The target was a CAP-Gly domain-containing protein from Spiruromorpha, and the sequence used may represent just one of its domains. The binding site combined strand residues, including G17, T29, M31, Y32 and E47, with neighbouring loops, among them P35 to E37 and G61 to A68.

Target sequence: MIQASNEGELISKRDIGKKVIVGRVGSGTLMYVGPVEGKTGIFCGIELDRPEGKHDGTYQGIAYFHCAPQHGIFAPSYKVELLQQVPISVKREESSKKFYN

The binder was a nanobody of 125 residues, numbered here sequentially along the chain rather than by an antibody scheme.

Starting design: QVQLVESGGGVVQPGRSLRLSCAASGSISSFLRMGWYRQAPGKQRELVASIFIASDITNYADSVKGRFTISRDNSKNTMYLQMNSLKPEDTAVYYCYAWRILSEIEGRINGKVYWGQGTQVTVSS

This is the structural model for those sequences.
């Protein structure tokens, strides 16, 4: 696959709430972007769609976000890709009026 | 400090609709995220739907996509869950929740989750 996210865009706090995919793990909702105590670099906190995570948004005593138990993970930001949104209008119709201002 | 109060639960036949309401005692524009969880007997509480207040981004569990719609009315400080085409598998206690970041100082987040009391939804013939 030649792209898994929009070209030229980096994951940032403005993307919180968007759907993401985490390599080797699965899909979820982006809940946190920033440093994690005891780790180097920028991490994403993710609420996974399935209970395949490690925590509930609290990691080593610090609550970075909230989700159901076993749905939370942290991954280095480079392992996290925004799921590309393809508006229905882009796929078939007069979507240009929805796609543009 | 903030209280969330659900209403709208009940007993209905399969294929019918219900609308749940979650009234907040304060402004819902102060939350980062609000949503609905449900818990069936013997199962873990699961996310049903959520909305990020500033961006209006919504997310739904796969099991309810196309049938349930989350919405809100800021003027009434109320969030809603419209549940259409109800199935017996939707039987659960439904909980309203909200998440707010109270402070973020030097990377340390101080957030709080608020839960409603729950409202029972039973879908049964």
């Amino acid at each position: 696959m030649i792209q898994a996210s929009n070209e030229g865009e980096l994951i940032s706090k403005r993307d919180i709430g968007k759907k993401v995919i985490v390599g080797r793990v699965g899909s979820g909702t982006l809940m946190y972007v920033g440093p994690v105590e005891g780790k180097t670099g920028i991490f994403c906190g993710i609420e996974l769609d399935r209970p395949e995570g490690k925590h509930d948004g609290t990691y080593q005593g610090i609550a970075y976000f909230h989700c159901a138990p076993q749905h939370g993970i942290f991954a280095p930001s480079y392992k996290v890709e925004l799921l590309q949104q393809v508006p229905i209008s882009v796929k078939r119709e007069e979507s240009s009026k929805k796609f543009y201002n | 400090q903030v209280q969330l109060v659900e209403s709208g639960g009940g007993v209905v036949q399969p294929g019918r609709s219900l609308r749940l309401s979650c009234a907040a005692s304060g402004s819902i524009s102060s939350f980062l995220r609000m949503g609905w969880y449900r818990q069936a007997p013997g199962k873990q509480r699961e996310l049903v739907a959520s909305i990020f207040i500033a961006s209006d981004i919504t997310n739904y569990a796969d099991s309810v996509k196309g049938r349930f719609t989350i919405s809100r009315d800021n003027s009434k400080n109320t969030m809603y869950l419209q549940m259409n085409s109800l199935k017996p598998e939707d039987t659960a206690v439904y909980y309203c929740y909200a998440w707010r970041i109270l402070s973020e100082i030097e990377g340390r987040i101080n957030g709080k989750v608020y839960w409603g009391q729950g409202t029972q939804v039973t879908v049964s013939s």

At the start, binder R33 in CDR1 formed a salt bridge with target E47, CDR2 lay against the patch around target G17, and CDR3 touched target Y32, Y64, F65 and H66. Each round mutated the best design so far, called the reference. All structures and binding outcomes described here were computed, not measured.

## Round 1: R33K and F52Y

Binder R33 rested on target M31 and paired with E47, while binder F52 in CDR2 covered target I16, G17, T29 and M31. Taken together, R33K and F52Y were predicted to make the nanobody bind far less tightly than the reference.

The variant could not be placed reliably on the target, so there were no new contacts to read. Both mutations looked conservative, one keeping the charge and the other the ring, but this round could not separate their effects. The starting design remained the reference.

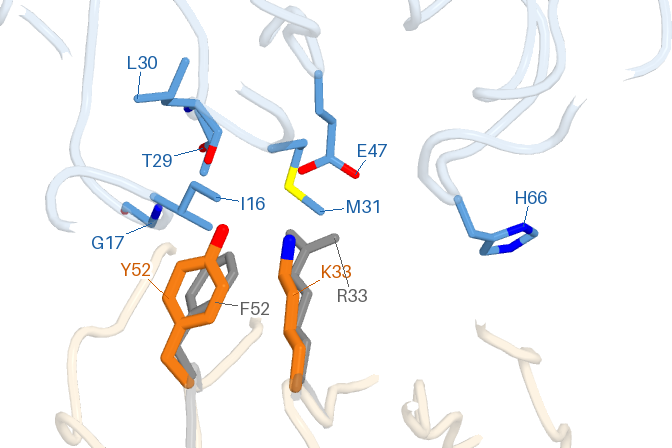
R33K and F52Y laid onto the earlier pose near target G17, M31 and E47, with old side chains gray, new ones orange and target residues blue. Only one of the repeated predictions is pictured each time, with dashes for its possible hydrogen bonds; the discussion ignores those that don't recur across predictions.

## Round 2: L32Q

Binder L32 in CDR1 had no lasting contact with the target. In the L32Q variant, the modelled bond with the target was stronger than in the reference.

Q32 made no steady contact either, although binder R108 in CDR3 now leaned on target I62. Any benefit was presumably indirect, perhaps through the shape of CDR1 beside R33; the contacts did not settle it. L32Q was carried forward.

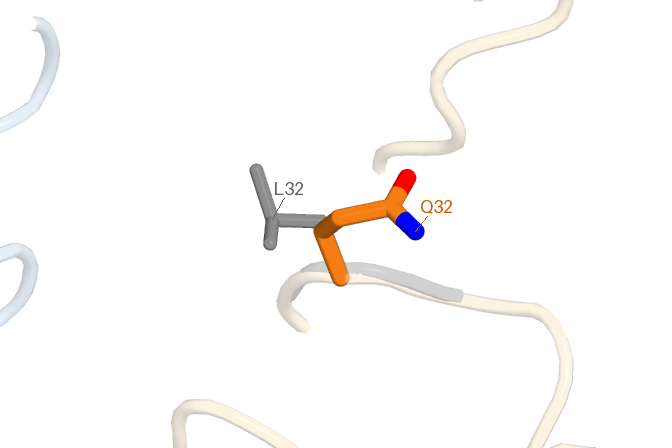
L32Q, with the old binder laid onto the new pose and no target residue near enough to draw.

## Round 3: F52L

The ring of binder F52 spanned target I16, G17, T29 and M31. When introduced into this binder, F52L greatly impaired predicted binding.

No dependable binding arrangement emerged. Leucine is hydrophobic too, so that property alone was evidently not enough. A flat ring can lie close against a glycine backbone while reaching the side chains around it, which a shorter, branched group probably could not do. F52 stayed.

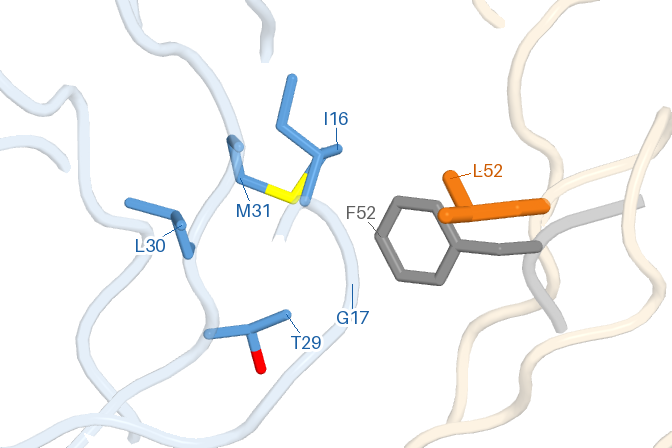
F52L beside target I16, G17, T29, L30 and M31.

## Round 4: R33Q and E104Q

Binder R33 held its salt bridge with target E47 and lay on M31, whereas binder E104 in CDR3 had no steady partner. The variant with R33Q and E104Q was predicted to be a far weaker binder than the reference.

Q33 only grazed target M31 and H66, and the salt bridge was gone. Q104 stayed away from the target, while binder framework residue Y37 gained a hydrogen bond to the target A68 backbone. Leaving E47 without its positive partner was the likeliest cost, although E104Q was never tested separately. Neither mutation was kept.

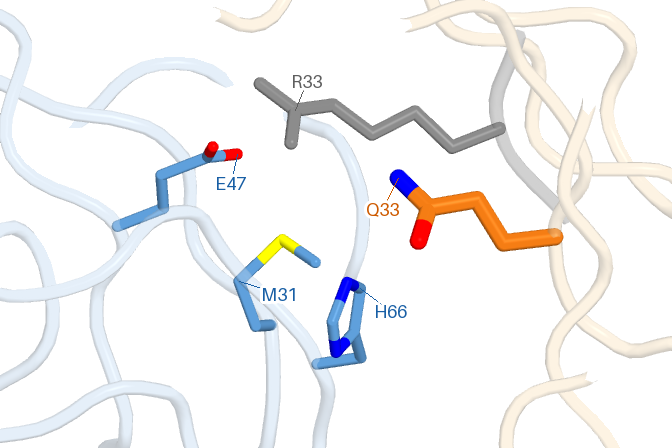
R33Q with target M31, E47 and H66.

## Round 5: R33K

This round changed only binder R33, the partner of target M31 and E47. Taken alone, R33K gave a variant expected to bind much less tightly than the reference.

K33 kept both the packing and the salt bridge, but the nanobody shifted on the target. Binder Y37 picked up target E47 and A68, binder Q44 reached target P51, and binder I109 left target Y32. A positive charge therefore seemed insufficient: the longer reach and flat guanidinium group of arginine may have set the position of the whole binder. R33 was retained.

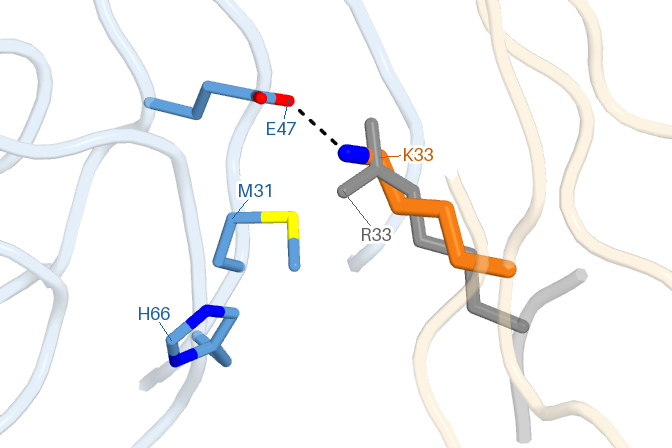
R33K among target M31, E47 and H66.

## Round 6: R33Q and F52S

Binder R33 and F52 both touched target M31, the arginine also reaching E47 and the ring also covering I16, G17 and T29. With R33Q and F52S, the computed bond with the target was much weaker than in the reference.

The variant had no convincing placement. Removing both a charge pair and a broad nonpolar contact plausibly left too little to hold this side of the interface, though the share of each was unknown. The reference was unchanged.

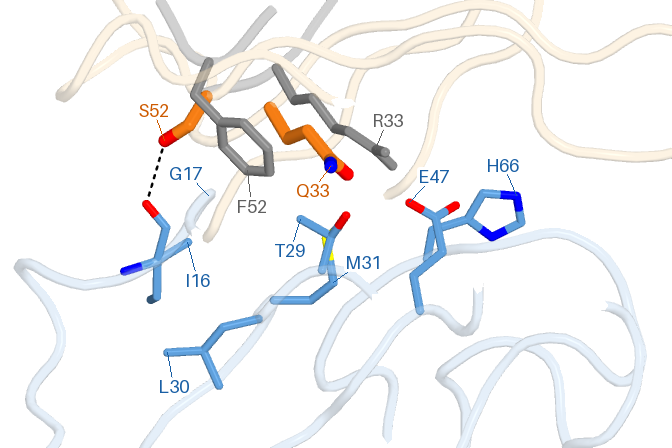
R33Q and F52S near target I16, G17, T29, M31 and E47.

## Round 7: I105V and E106A

Neither I105 nor E106, both in the binder's CDR3, touched the target consistently. Introduced together, I105V and E106A improved predicted binding.

V105 still had no steady contact, and A106 merely brushed target P35. The gains lay elsewhere: binder R108 settled against target E37, binder N110 against target I62, and binder Y37 bonded to the target A68 backbone. Smaller side chains, or one less negative charge near target E37, may have let the loop sit closer. Neither mutation could be credited alone, and both were carried forward.

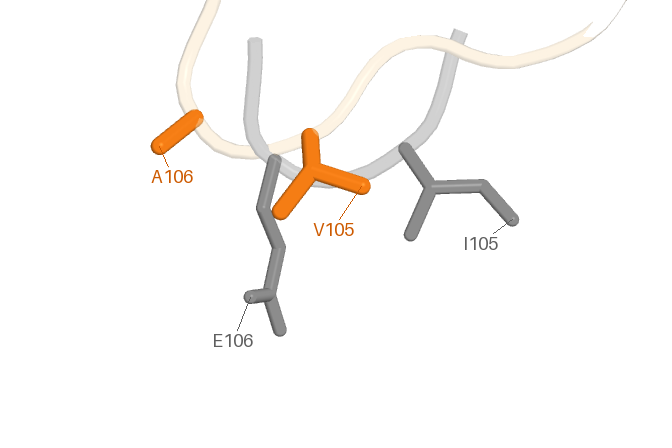
I105V and E106A, with no target residue close enough to be shown.

## Round 8: N110S and V113N

In CDR3, binder N110 lay on target I62 and hydrogen-bonded to the A63 backbone, while binder V113 rested on target H66. The variant with N110S and V113N was a far weaker binder than the reference in the prediction.

S110 hardly reached I62 or A63, and binder Y37 lost its bond to target A68. N113 kept the contact with H66 and added a hydrogen bond to it. Serine was probably too short to replace asparagine, but the polar group at 113 may also have contributed. Both mutations were dropped.

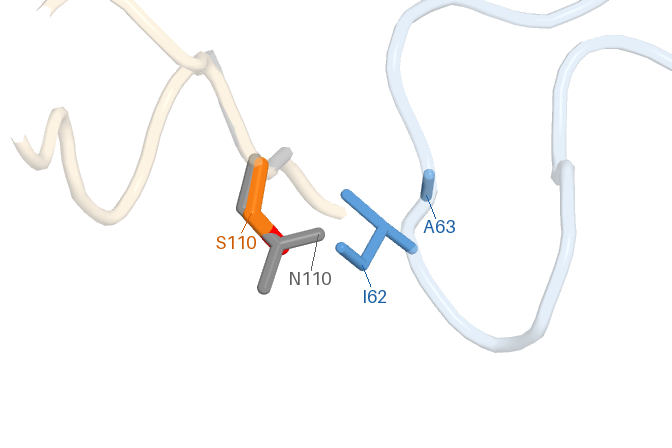
N110S next to target I62 and A63.

## Round 9: I109P

In the current reference, binder I109 in CDR3 leaned on target Y32. Taken alone, I109P was predicted to make the nanobody bind more tightly than the reference.

P109 touched both target Y32 and Y64. Proline rings often stack well on aromatic side chains, and proline also restricts the backbone, so it may have helped hold CDR3 in a suitable shape. I109P joined the reference.

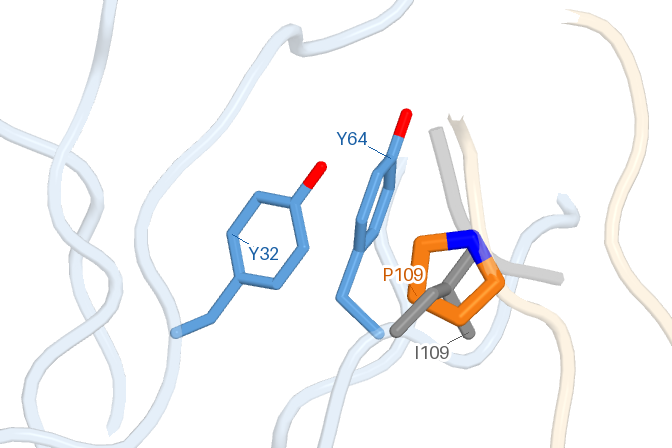
I109P with target Y32 and Y64.

## Round 10: G111I and V113H

Binder G111 formed a backbone-to-backbone hydrogen bond with target A63, and binder V113 lay against target H66. With G111I and V113H, the modelled bond with the target was far weaker than in the reference.

H113 still touched H66. I111 pressed on target A63, Y64 and F65, but the backbone bond disappeared. Binder W99 also lost target A63 and Y64, and binder R108 lost Y64. The added bulk may have wedged the two loops apart, though the pair could not be separated here. Neither was kept.

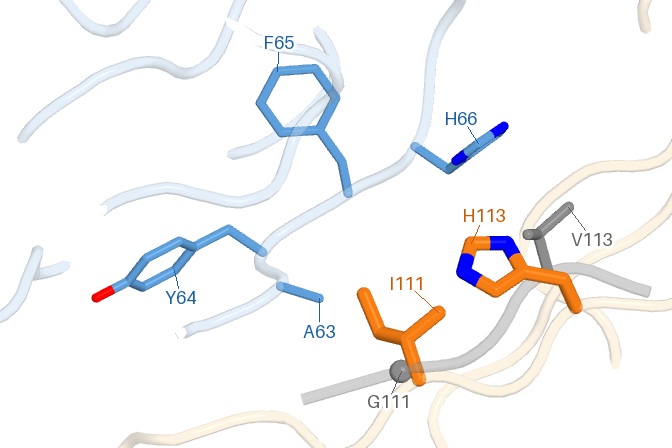
G111I and V113H along target A63, Y64, F65 and H66.

## Round 11: F52L and Y97S

Binder F52 covered the patch around target G17, and binder Y97, at the base of CDR3, rested on target H66. Introduced together, F52L and Y97S severely impaired predicted binding.

No trustworthy complex was obtained. F52L had produced the same result by itself in round 3, so little could be learned about Y97S. Both aromatic residues stayed.

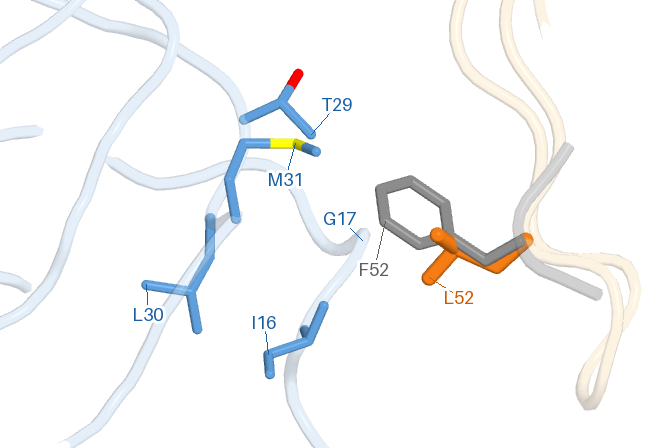
F52L near target I16, G17, T29, L30 and M31.

## Round 12: Y97K and P109M

Binder Y97 touched target H66, and binder P109 touched target Y32 and Y64. The variant with Y97K and P109M was computed to be a much weaker binder than the reference.

K97 stayed against H66 and hydrogen-bonded to it. M109 made a backbone bond with target A63 but left both tyrosines. Binder W99 lost target A63 and Y64, and binder R108 lost target E37. CDR3 seemed to have rearranged, and the new hydrogen bonds apparently did not repay the lost packing. Both mutations were discarded.

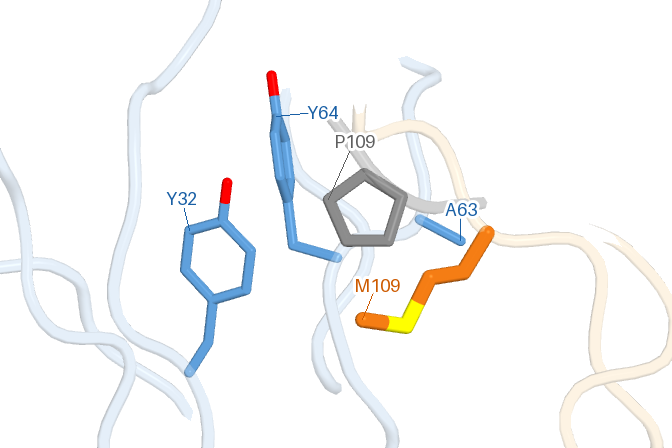
P109M with target Y32, A63 and Y64.

## Round 13: W99F and P109R

Binder W99 in CDR3 lay along target A63, Y64, F65 and H66, and binder P109 sat on target Y32 and Y64. Taken together, W99F and P109R gave a variant expected to bind less tightly than the reference.

F99 covered the same stretch, and R109 kept both tyrosines while bonding to the Y64 backbone. Binder R33 gained a bond to the target H66 backbone. However, binder R108 traded target E37 and Y64 for I62, and binder N110 lost its bond to target A63. A flexible arginine in place of proline may have unsettled its neighbours. The reference stood.

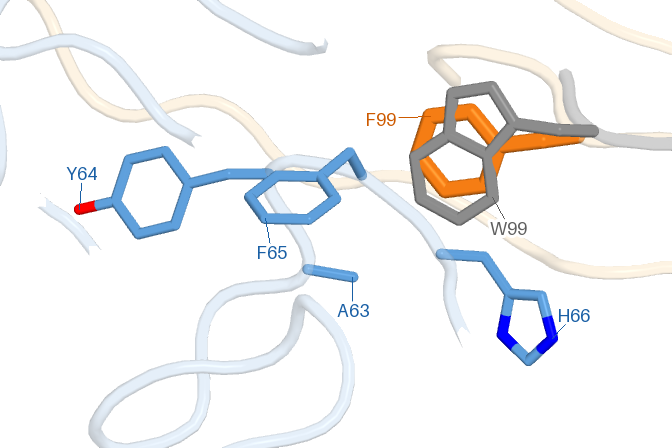
W99F against target A63, Y64, F65 and H66.

## Round 14: W99F and R108I

Binder W99 ran along target A63 to H66. Binder R108 touched target P35, V36, E37 and Y64, forming a salt bridge with E37. With W99F and R108I, the predicted bond with the target was stronger than in the reference.

F99 preserved the tryptophan's contacts, and binder R33 again reached the target H66 backbone, perhaps because the smaller ring left room. I108 gave up the salt bridge and nestled among target P35, V36, I62 and Y64, a largely nonpolar group that plausibly suited isoleucine. Set beside round 13, this suggested that W99F was at least tolerated, though neither round isolated it. Both mutations were carried forward.

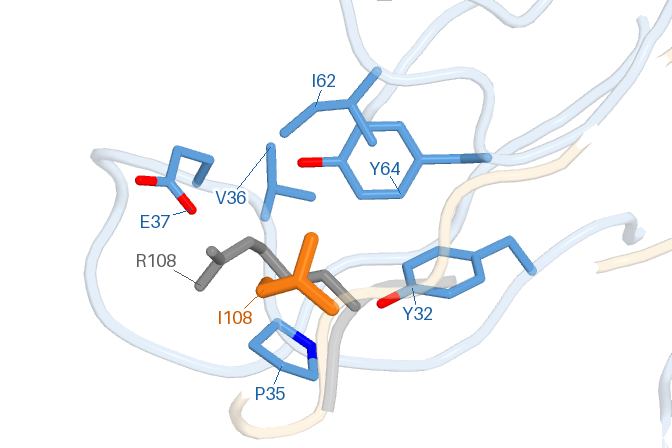
R108I among target Y32, P35, V36, E37, I62 and Y64.

## Round 15: G111I

Binder G111 still paired its backbone with that of target A63. When introduced by itself, G111I impaired predicted binding.

As in round 10, I111 touched target A63, Y64 and F65 at the expense of the backbone bond. Binder F99 lost A63 and Y64 and gained target M31, and binder R33 lost its bond to target H66. A new bond from the binder G107 backbone to target Y32 did not compensate. Glycine probably suited this position because having no side chain let the backbones meet, and it was retained.

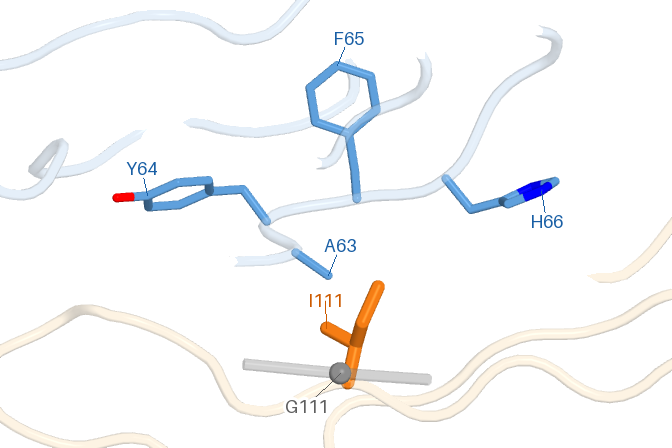
G111I beside target A63, Y64, F65 and H66.

## Round 16: F52Q

Binder F52 continued to cover target I16, G17, T29 and M31. The F52Q variant was predicted to be a weaker binder than the reference.

Q52 kept I16 and G17 but no longer reached T29 or M31. Hydrogen bonds appeared from binder Y37 to target H66 and from binder N59 to the target G17 backbone. Glutamine apparently covered too little of the patch. The loss was milder than with leucine, but the reference had changed in between, so the two were not directly comparable. F52 stayed.

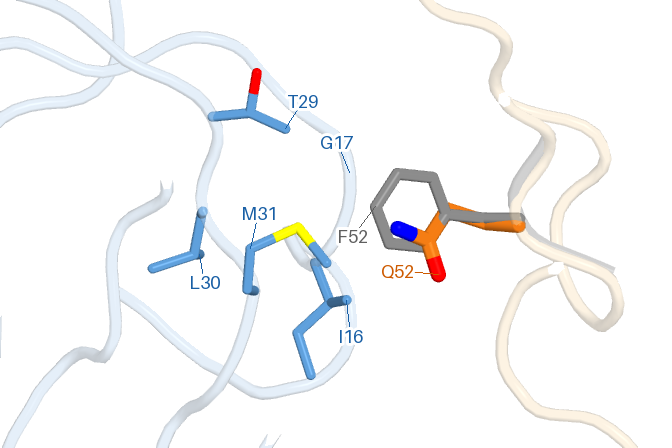
F52Q with target I16, G17, T29, L30 and M31.

## Round 17: I57S

Binder I57 in CDR2 rested on target G17. Taken alone, I57S was expected to make the nanobody bind less tightly than the reference.

S57 replaced that packing with a hydrogen bond to the G17 backbone. Such a bond competes with water, and it was probably worth less than the nonpolar cover it displaced. I57 was kept.

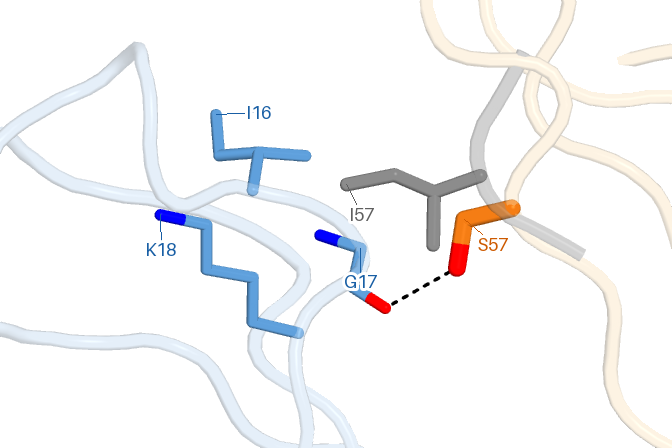
I57S near target I16, G17 and K18.

## The best design

The best design came from round 14 and carried L32Q, W99F, I105V, E106A, R108I and I109P. It was predicted to bind far better than the start, and its interface was modelled with confidence.

Final design: QVQLVESGGGVVQPGRSLRLSCAASGSISSFQRMGWYRQAPGKQRELVASIFIASDITNYADSVKGRFTISRDNSKNTMYLQMNSLKPEDTAVYYCYAFRILSEVAGIPNGKVYWGQGTQVTVSS

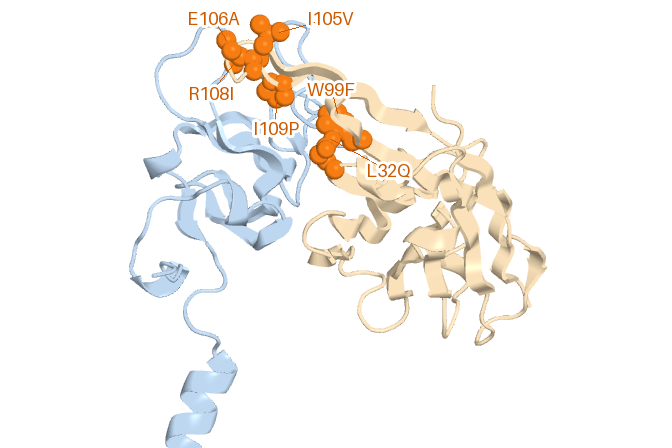
The whole final complex, with the target pale blue, the binder pale orange and the side chains that differ from the start as orange spheres.

## What the target wanted

On the strands, the predictions favored arginine at binder position 33 for target M31 and E47, phenylalanine at 52 across target I16, G17, T29 and M31, and nonpolar isoleucine at 57 over target G17. Even the similar-looking R33K and F52L were very costly in the models.

Along the target loops, they favored a closely fitted CDR3: an aromatic ring at 99 along target A63 to H66, isoleucine at 108 among target P35, V36, I62 and Y64, and proline at 109 against target Y32 and Y64. Binder N110 and G111 supplied hydrogen bonds to the target A63 backbone. Binder Y37, Y97, V113 and W115 surrounded target H66, although none was tested alone.

The predictions argued against replacing R33 or F52, adding bulk at 111, and exchanging nonpolar packing for a new hydrogen bond. They also favored exploring positions just outside the interface, since mutations at 32, and at 105 and 106 together, improved computed binding with almost no direct contact.